# Fitting a nanobody to TetD

The target is the transposon Tn10 TetD protein from Escherichia coli: MYIEQHSRYQNKANNIQLEYDDRQFHTTVIKDVLLWIEHNLDQSLLLDDVANKAGYTKWYFQRLFKKVTGVTLASYIRARRLTKAAVELRLTKKTILEIALKYQFDSQQSFTRRFKYIFKVTPSYYRRNKLWELEAMH

The starting nanobody is: EVQLVESGGGVVQPGRSLRLSCAASGFFIEFSFLHWVRQAPGKGLEWIGNIGIDGTTNYNPSLKSLVTISRDDSTNTLYLQMNSLRAEDTAIYYCARSFGGFFSEFAYFDSWGKGTLVTVSS

Folding the sequences together gives this model.
Amino acid sequence: MYIEQHSRYQNKANNIQLEYDDRQFHTTVIKDVLLWIEHNLDQSLLLDDVANKAGYTKWYFQRLFKKVTGVTLASYIRARRLTKAAVELRLTKKTILEIALKYQFDSQQSFTRRFKYIFKVTPSYYRRNKLWELEAMH
Amino acid sequence: EVQLVESGGGVVQPGRSLRLSCAASGFFIEFSFLHWVRQAPGKGLEWIGNIGIDGTTNYNPSLKSLVTISRDDSTNTLYLQMNSLRAEDTAIYYCARSFGGFFSEFAYFDSWGKGTLVTVSS
Repeated sequence: MYIEQHSRYQNKANNIQLEYDDRQFHTTVIKDVLLWIEHNLDQSLLLDDVANKAGYTKWYFQRLFKKVTGVTLASYIRARRLTKAAVELRLTKKTILEIALKYQFDSQQSFTRRFKYIFKVTPSYYRRNKLWELEAMH
Repeated sequence: EVQLVESGGGVVQPGRSLRLSCAASGFFIEFSFLHWVRQAPGKGLEWIGNIGIDGTTNYNPSLKSLVTISRDDSTNTLYLQMNSLRAEDTAIYYCARSFGGFFSEFAYFDSWGKGTLVTVSS
């Protein structure tokens, strides 16, 4: 939906080499992609699909995205999903499994492992306890 | 490589204002959530606020009236304006990056600056 509102970059899908230094155009495209990602974190978000919606080849988009954001698309999406999950753990009574599946993790176990790697505590512990972010900051 | 470097700290008198800067490199700051966090002597980390990708700011409610966060995309620099400084504002001030950061308790910070010391001396 948000990508559709920016139809001009759909028309520029094949201009991958010349434009990485054209900050104004490329930042507009990446901003729209980030907004679209934000509203679709509970859906499948494959690199090919995201790159195609942005109007770029997969390899050019991956390089541009990393140049602009400093991270890979996959790492960005995973971090956003875990952050949204952390919000839902505190603000809702949904089960850990419901939250994990909502954000496209294959299982509660997979979600718990990734969540703990990032936040340094399990999702259940996070839900019950306020942290000073010391553990999550590293 | 993502780097964040704070500056602008020092000794200031109570009641004065101070602006801190955080110079970013390795990414364009308008594509990350950027935060200010502080640590007073002998205390834990306190989240001050952030600025998101769309420019929206969020603040710790206890500090909301005293601080303003802004950024300058052309210089890739984040700012913290602090007004009416008090002795309890003495702390090391850090800037940090996350991929979402609505509130401190929900954010994962993947990059930190080394901090800049602010001392409010009465």

The site is mostly helical. The binder's CDR1 loop meets target residues from Arg23 to Leu34, plus Val68 and Thr69, while CDR3 reaches from target Thr69 across Tyr76 and Arg80 to Phe119 and Tyr126. Numbering is sequential along each chain, not by an antibody scheme.

All structures and outcomes here are computed rather than measured. Each round mutates the incumbent, the best design so far.

## Round 1

What happens when CDR3 takes Gly100 to Thr and Tyr108 to Trp?

Prediction: Binding is essentially unchanged, so the incumbent stays. Thr100, like glycine, only grazes target Arg80 and Thr83. In a shifted pose, Trp108 keeps target Ile118 but trades Phe119 for Ala79 and Glu135.

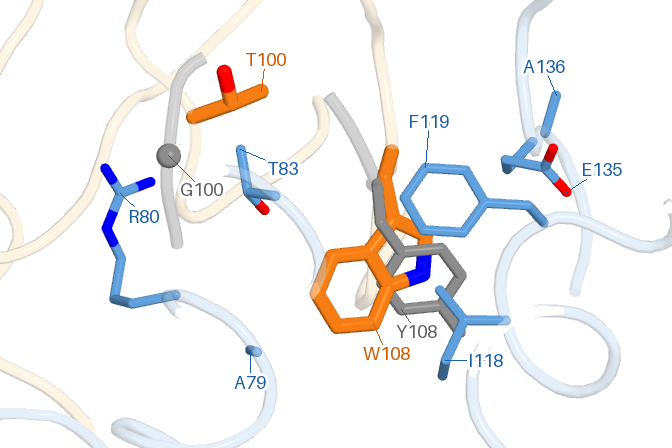
Gly100 to Thr and Tyr108 to Trp, old side chains gray and new orange, with target Arg80, Ile118 and Phe119 in blue. The close-ups each come from a single predicted structure, whose polar contacts are dashed; some don't hold up in repeat predictions, and the text doesn't count them.

## Round 2

Does a larger CDR3 ring, Phe99 to Trp, help?

Prediction: The variant scores level with the incumbent and is set aside. Tryptophan keeps target Val71 and Tyr76 and adds Thr69 and Ala79 as the pose shifts. More contact need not mean a better interface.

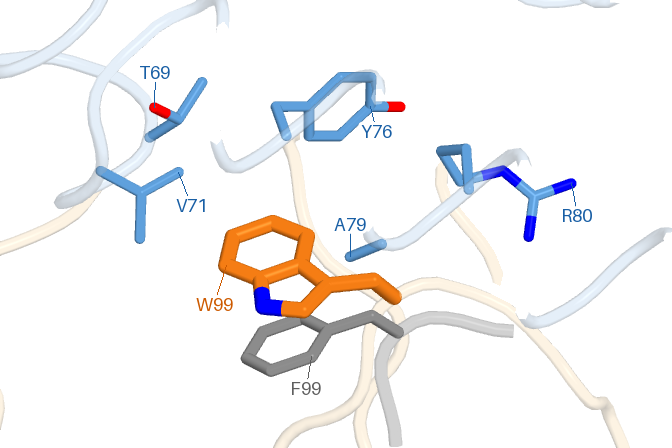
Phe99 to Trp among target Thr69, Val71, Tyr76 and Ala79.

## Round 3

What about a positive charge in CDR3, Ser104 to Lys?

Prediction: Neither gain nor loss follows, and serine stays. It has no steady partner, and lysine merely brushes target Trp132. The binder shifts, gaining packing elsewhere but losing polar bonds to target Arg23.

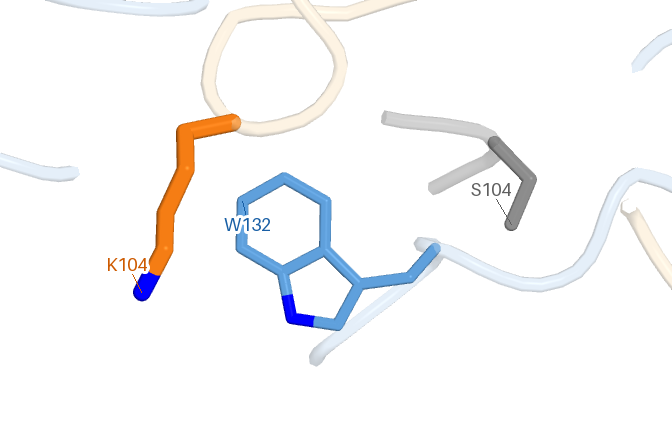
Ser104 to Lys near target Trp132, with the old binder overlaid on the new pose.

## Round 4

How do Phe27 to Leu in CDR1 and Arg97 to Ser in CDR3 fare?

Prediction: The pair is predicted to impair binding and is dropped. In the incumbent, Phe27 rests against target Thr69 and Arg97 hydrogen-bonds to that residue's backbone. The variant has no reliable pose, and neither mutation can be singled out.

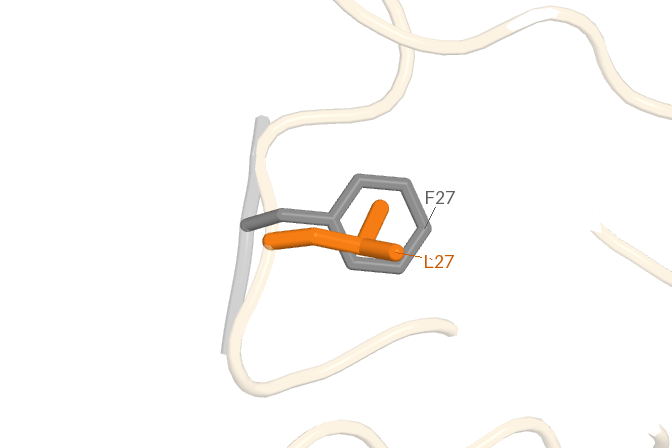
Phe27 to Leu, with the old binder overlaid on the new pose and no target residue close enough to draw.

## Round 5

What does Phe31 to Leu do in CDR1?

Prediction: A large predicted gain makes this the incumbent. Leucine keeps target Thr27, Ile30, Lys31 and Val68 while releasing Leu34 and Thr69. Binder Glu30 now packs against target Thr27, and binder Ile53 against target Lys31. The smaller hydrophobic side chain may let its neighbours settle against the helix.

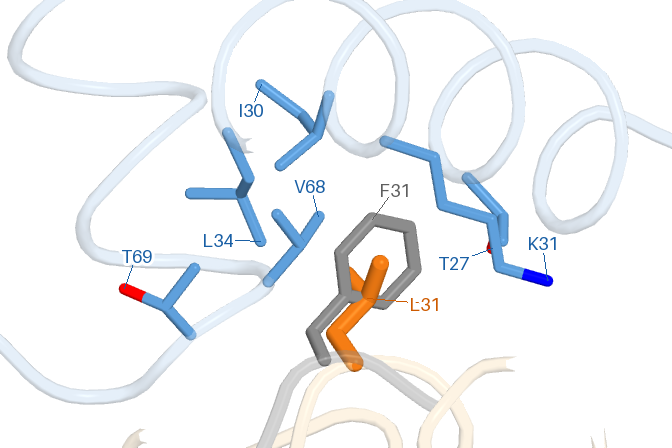
Phe31 to Leu among target Thr27, Ile30, Lys31 and Val68.

## Round 6

What follows from Phe28 to Tyr in CDR1 with Phe106 to Ala in CDR3?

Prediction: The pair scores slightly above the incumbent and is kept. Tyr28 preserves the packing against target Arg23 and Val68 and the backbone hydrogen bond to Val68. Ala106 exchanges packing against target Val87 for glancing contacts. Neither change clearly explains the gain.

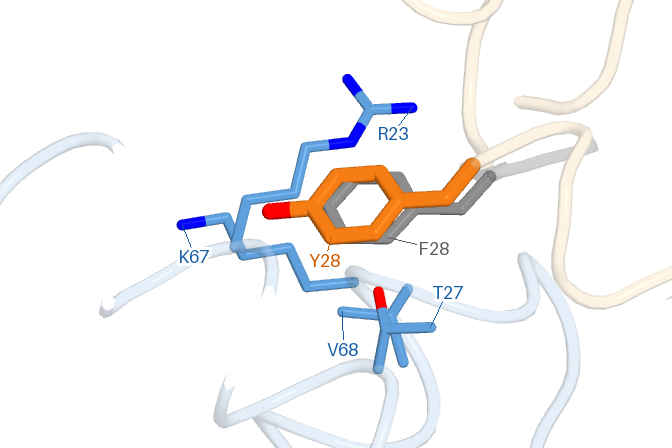
Phe28 to Tyr beside target Arg23 and Val68.

## Round 7

How does the binder respond to Tyr28 to Lys and Gly100 to Gln?

Prediction: It is predicted to bind far more weakly, so both are discarded. No dependable pose emerges. Lysine replaces a ring lying against target Arg23 and may be repelled, though glutamine could also disturb the loop near target Arg80.

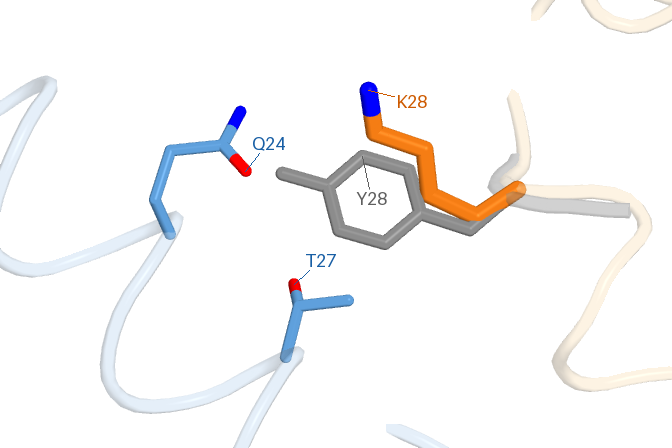
Tyr28 to Lys near target Gln24 and Thr27, with the old binder overlaid on the new pose.

## Round 8

What comes of Ile29 to Trp in CDR1 and Tyr108 to Trp in CDR3?

Prediction: A large predicted loss rules the pair out. Binder position 29 loses its faint touch on target Arg23, while position 108 leaves target Ile118 for Val71 and Tyr76. The shift also costs binder Phe27 and Tyr28 packing. Trp108 is tolerated in round 1, so Trp29 or the combination may be responsible.

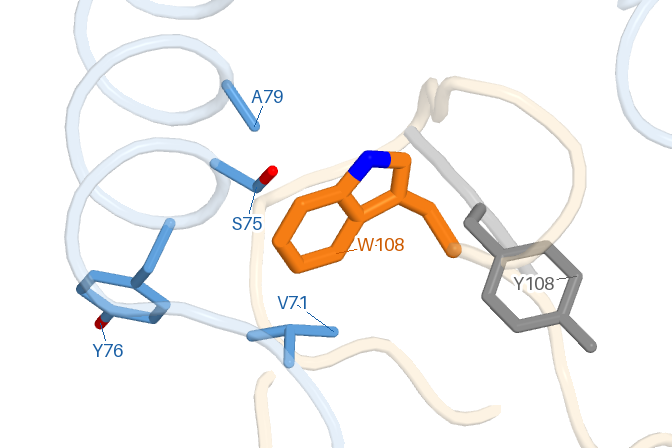
Tyr108 to Trp near target Val71, Tyr76 and Ala79, with the old binder overlaid on the new pose.

## Round 9

Do Ala106 to Phe and Tyr108 to Phe in CDR3 make a difference?

Prediction: The variant roughly ties the incumbent, which stays. Phe106 regains target Val87, while Phe108 keeps target Ile118 but loses Ala79. The effects may be small or may cancel.

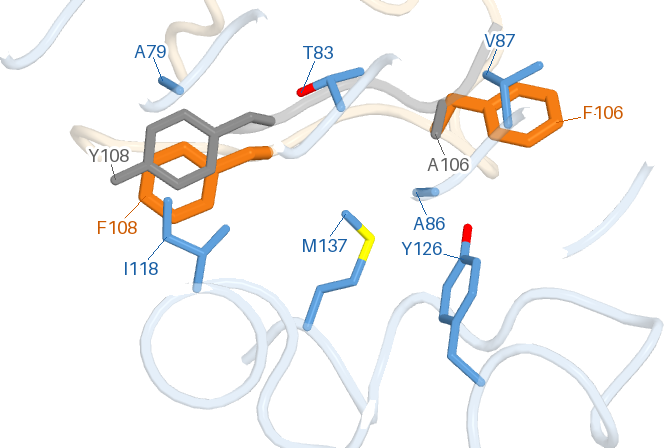
Ala106 to Phe and Tyr108 to Phe near target Ala79, Val87 and Ile118.

## Round 10

What if CDR3 gives up a ring through Phe109 to Val?

Prediction: Binding is expected to stay about the same, and valine is not kept. Packing against target Leu134 and Met137 disappears, but the pose shifts and binder Trp47 and Asn60 reach target Met137, perhaps compensating.

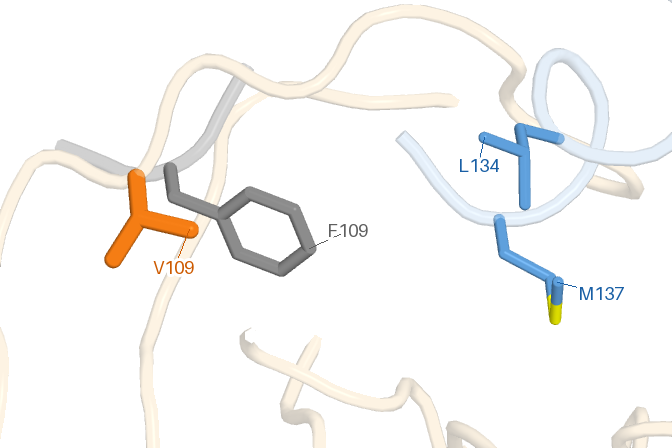
Phe109 to Val near target Leu134 and Met137.

## Round 11

How does Gly100 to Asp combine with Tyr108 to Phe?

Prediction: A slight predicted gain carries both forward. Where glycine only skims target Arg80, aspartate forms a salt bridge. Phe108 moves from target Ala79 and Ile118 to Thr83 and Phe119 in a shifted pose. Charge pairing is a plausible cause, but it is not tested alone.

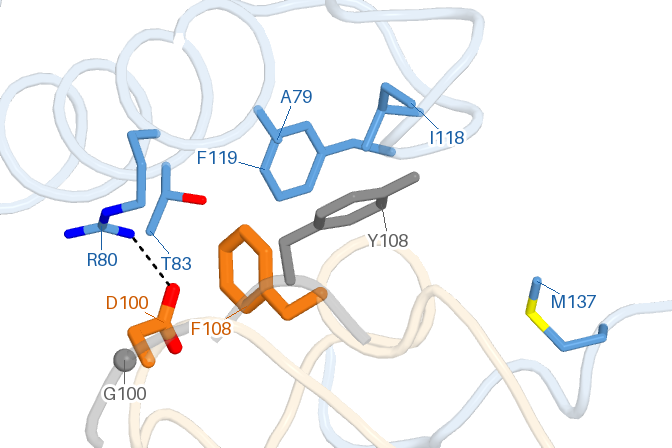
Gly100 to Asp and Tyr108 to Phe near target Arg80, Thr83 and Phe119.

## Round 12

What is the effect of Tyr28 to Ser with Ala106 to Phe?

Prediction: The variant scores far below the incumbent and is dropped. It cannot be placed with confidence. Since earlier designs tolerate Phe106, losing the binder's ring against target Arg23 and Val68 seems the likelier cause.

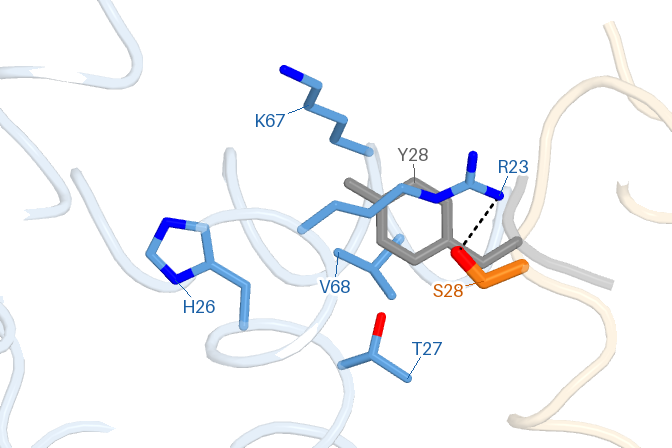
Tyr28 to Ser beside target Arg23 and Val68.

## Round 13

How do two new aromatics fare, Glu30 to Tyr in CDR1 and Ser104 to Phe in CDR3?

Prediction: They are predicted to impair binding greatly, and neither is kept. Tyr30 still contacts target Thr27 but cannot replace the salt bridge to Arg23, which also loses binder Tyr28, Asp73 and Asn76 as partners. Phe104 gains packing against target Leu134, apparently too little to compensate.

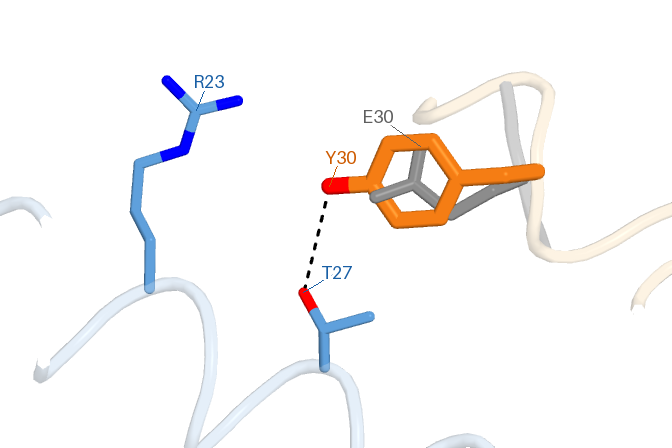
Glu30 to Tyr beside target Arg23 and Thr27.

## Round 14

What happens with Phe27 to His and Tyr28 to Met in CDR1?

Prediction: The predicted loss is large, and the incumbent stands. The original rings engage target Thr69, Arg23 and Val68. In a different pose, His27 brushes the target's N-terminus and Met28 meets target Ile3 and Thr27, suggesting that one or both rings help position the binder.

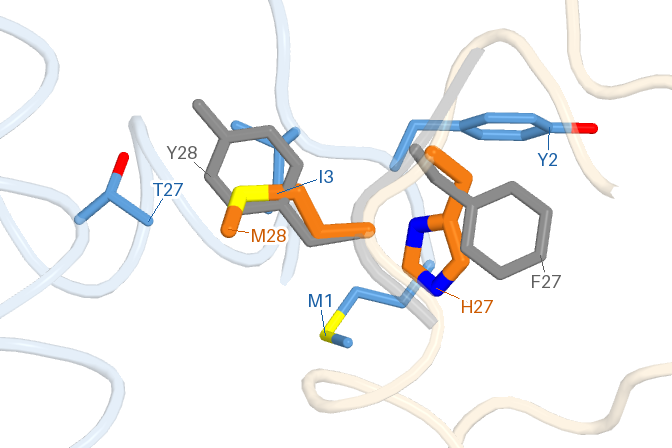
Phe27 to His and Tyr28 to Met near target Ile3 and Thr27, with the old binder overlaid on the new pose.

## Round 15

What does Arg97 to Leu do on its own in CDR3?

Prediction: This variant is predicted to bind much more weakly, so arginine stays. Leucine's side chain cannot hydrogen-bond to the backbone of target Thr69 and hardly reaches it. As the pose shifts, binder Glu30 loses target Thr27 and binder Leu31 loses target Ile30, so Arg97 probably steadies the wider interface.

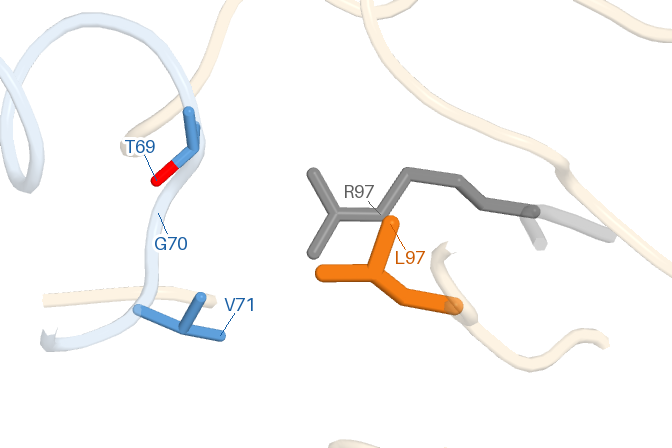
Arg97 to Leu beside target Thr69, Gly70 and Val71.

## Round 16

Does trimming CDR3 with Phe102 to Leu and Glu105 to Asp change anything?

Prediction: The pair is predicted to improve binding slightly and joins the incumbent. Leu102 has a lighter touch on target Val87. Asp105 keeps the hydrogen bond to target Tyr126 but sheds packing against Tyr126 and Leu131. These contacts do not explain the gain.

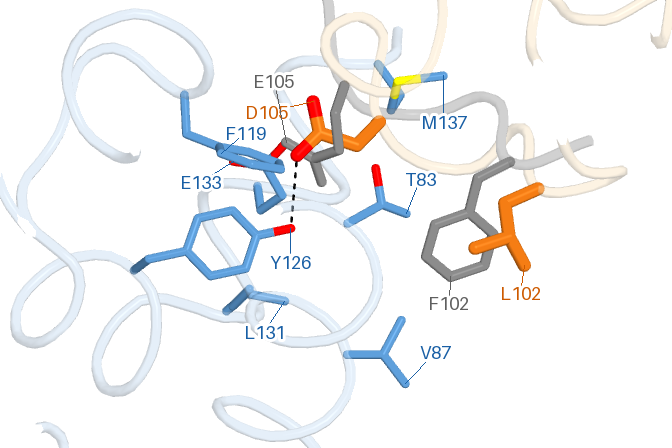
Phe102 to Leu and Glu105 to Asp near target Val87 and Tyr126.

## Round 17

How do Phe27 to His and Glu30 to Tyr behave together?

Prediction: They score far below the incumbent and are discarded. No trustworthy pose is found. Disrupted packing at target Thr69 and the missing salt bridge to target Arg23 could both contribute.

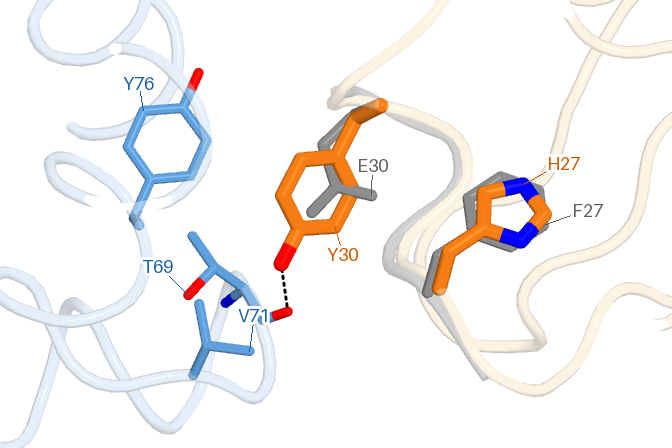
Phe27 to His and Glu30 to Tyr with target Thr69, Val71 and Tyr76, the old binder overlaid on the new pose.

## Round 18

What results from Gly26 to Glu in CDR1 and Phe99 to Ile in CDR3?

Prediction: A large predicted loss leaves the incumbent in place. Glu26, like glycine, only grazes target Lys66 and Lys67. Ile99 keeps target Tyr76 but trades Val71 for Arg80, while binder Asp100 loses its packing against Arg80 and binder Asp105 its hydrogen bond to target Tyr126. Isoleucine may fit less well than a flat ring, though Glu26 could share the blame.

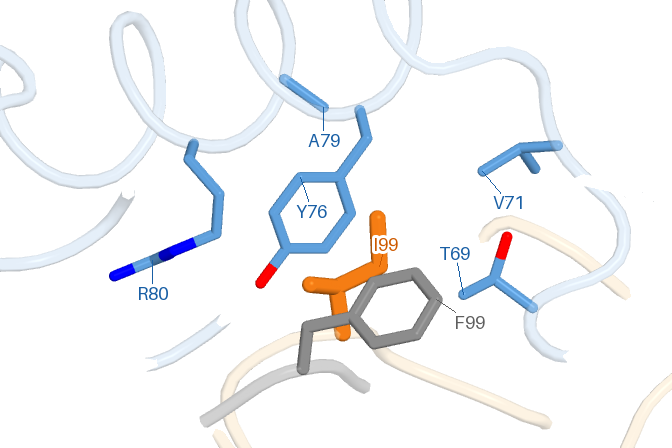
Phe99 to Ile among target Val71, Tyr76 and Arg80.

## What the target wants

The best design comes from round 16 and is predicted to bind far more tightly than the start, with a confidently modelled interface. Its new residues are Tyr28, Leu31, Asp100, Leu102, Asp105, Ala106 and Phe108.

Its sequence is: EVQLVESGGGVVQPGRSLRLSCAASGFYIELSFLHWVRQAPGKGLEWIGNIGIDGTTNYNPSLKSLVTISRDDSTNTLYLQMNSLRAEDTAIYYCARSFDGLFSDAAFFDSWGKGTLVTVSS

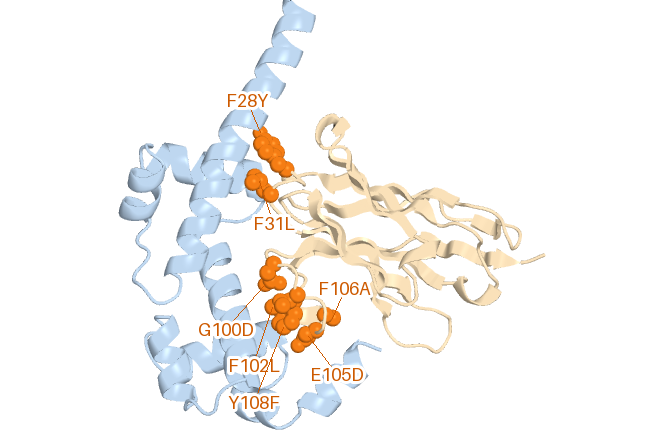
The final complex, target pale blue and binder pale orange, with side chains that differ from the start as orange spheres.

In CDR1, the predictions most clearly favor leucine over phenylalanine at position 31, against target Thr27, Ile30, Lys31 and Val68. Paired mutations also point to phenylalanine at binder position 27 for target Thr69, an aromatic ring at 28 for target Arg23 and Val68, and glutamate at 30 to pair with target Arg23.

In CDR3, they favor Arg97 as a hydrogen-bond donor to the backbone of target Thr69. Less certainly, they favor an aromatic at 99 against target Val71 and Tyr76, Asp100 opposite target Arg80, a hydrogen-bond acceptor at 105 for target Tyr126, and Phe108 against target Thr83 and Phe119.

The predictions argue against removing the binder's rings at 27 and 28, its charge at 30 or its arginine at 97. They also give no reason to add bulk for its own sake, since no variant with a new tryptophan scores above its incumbent.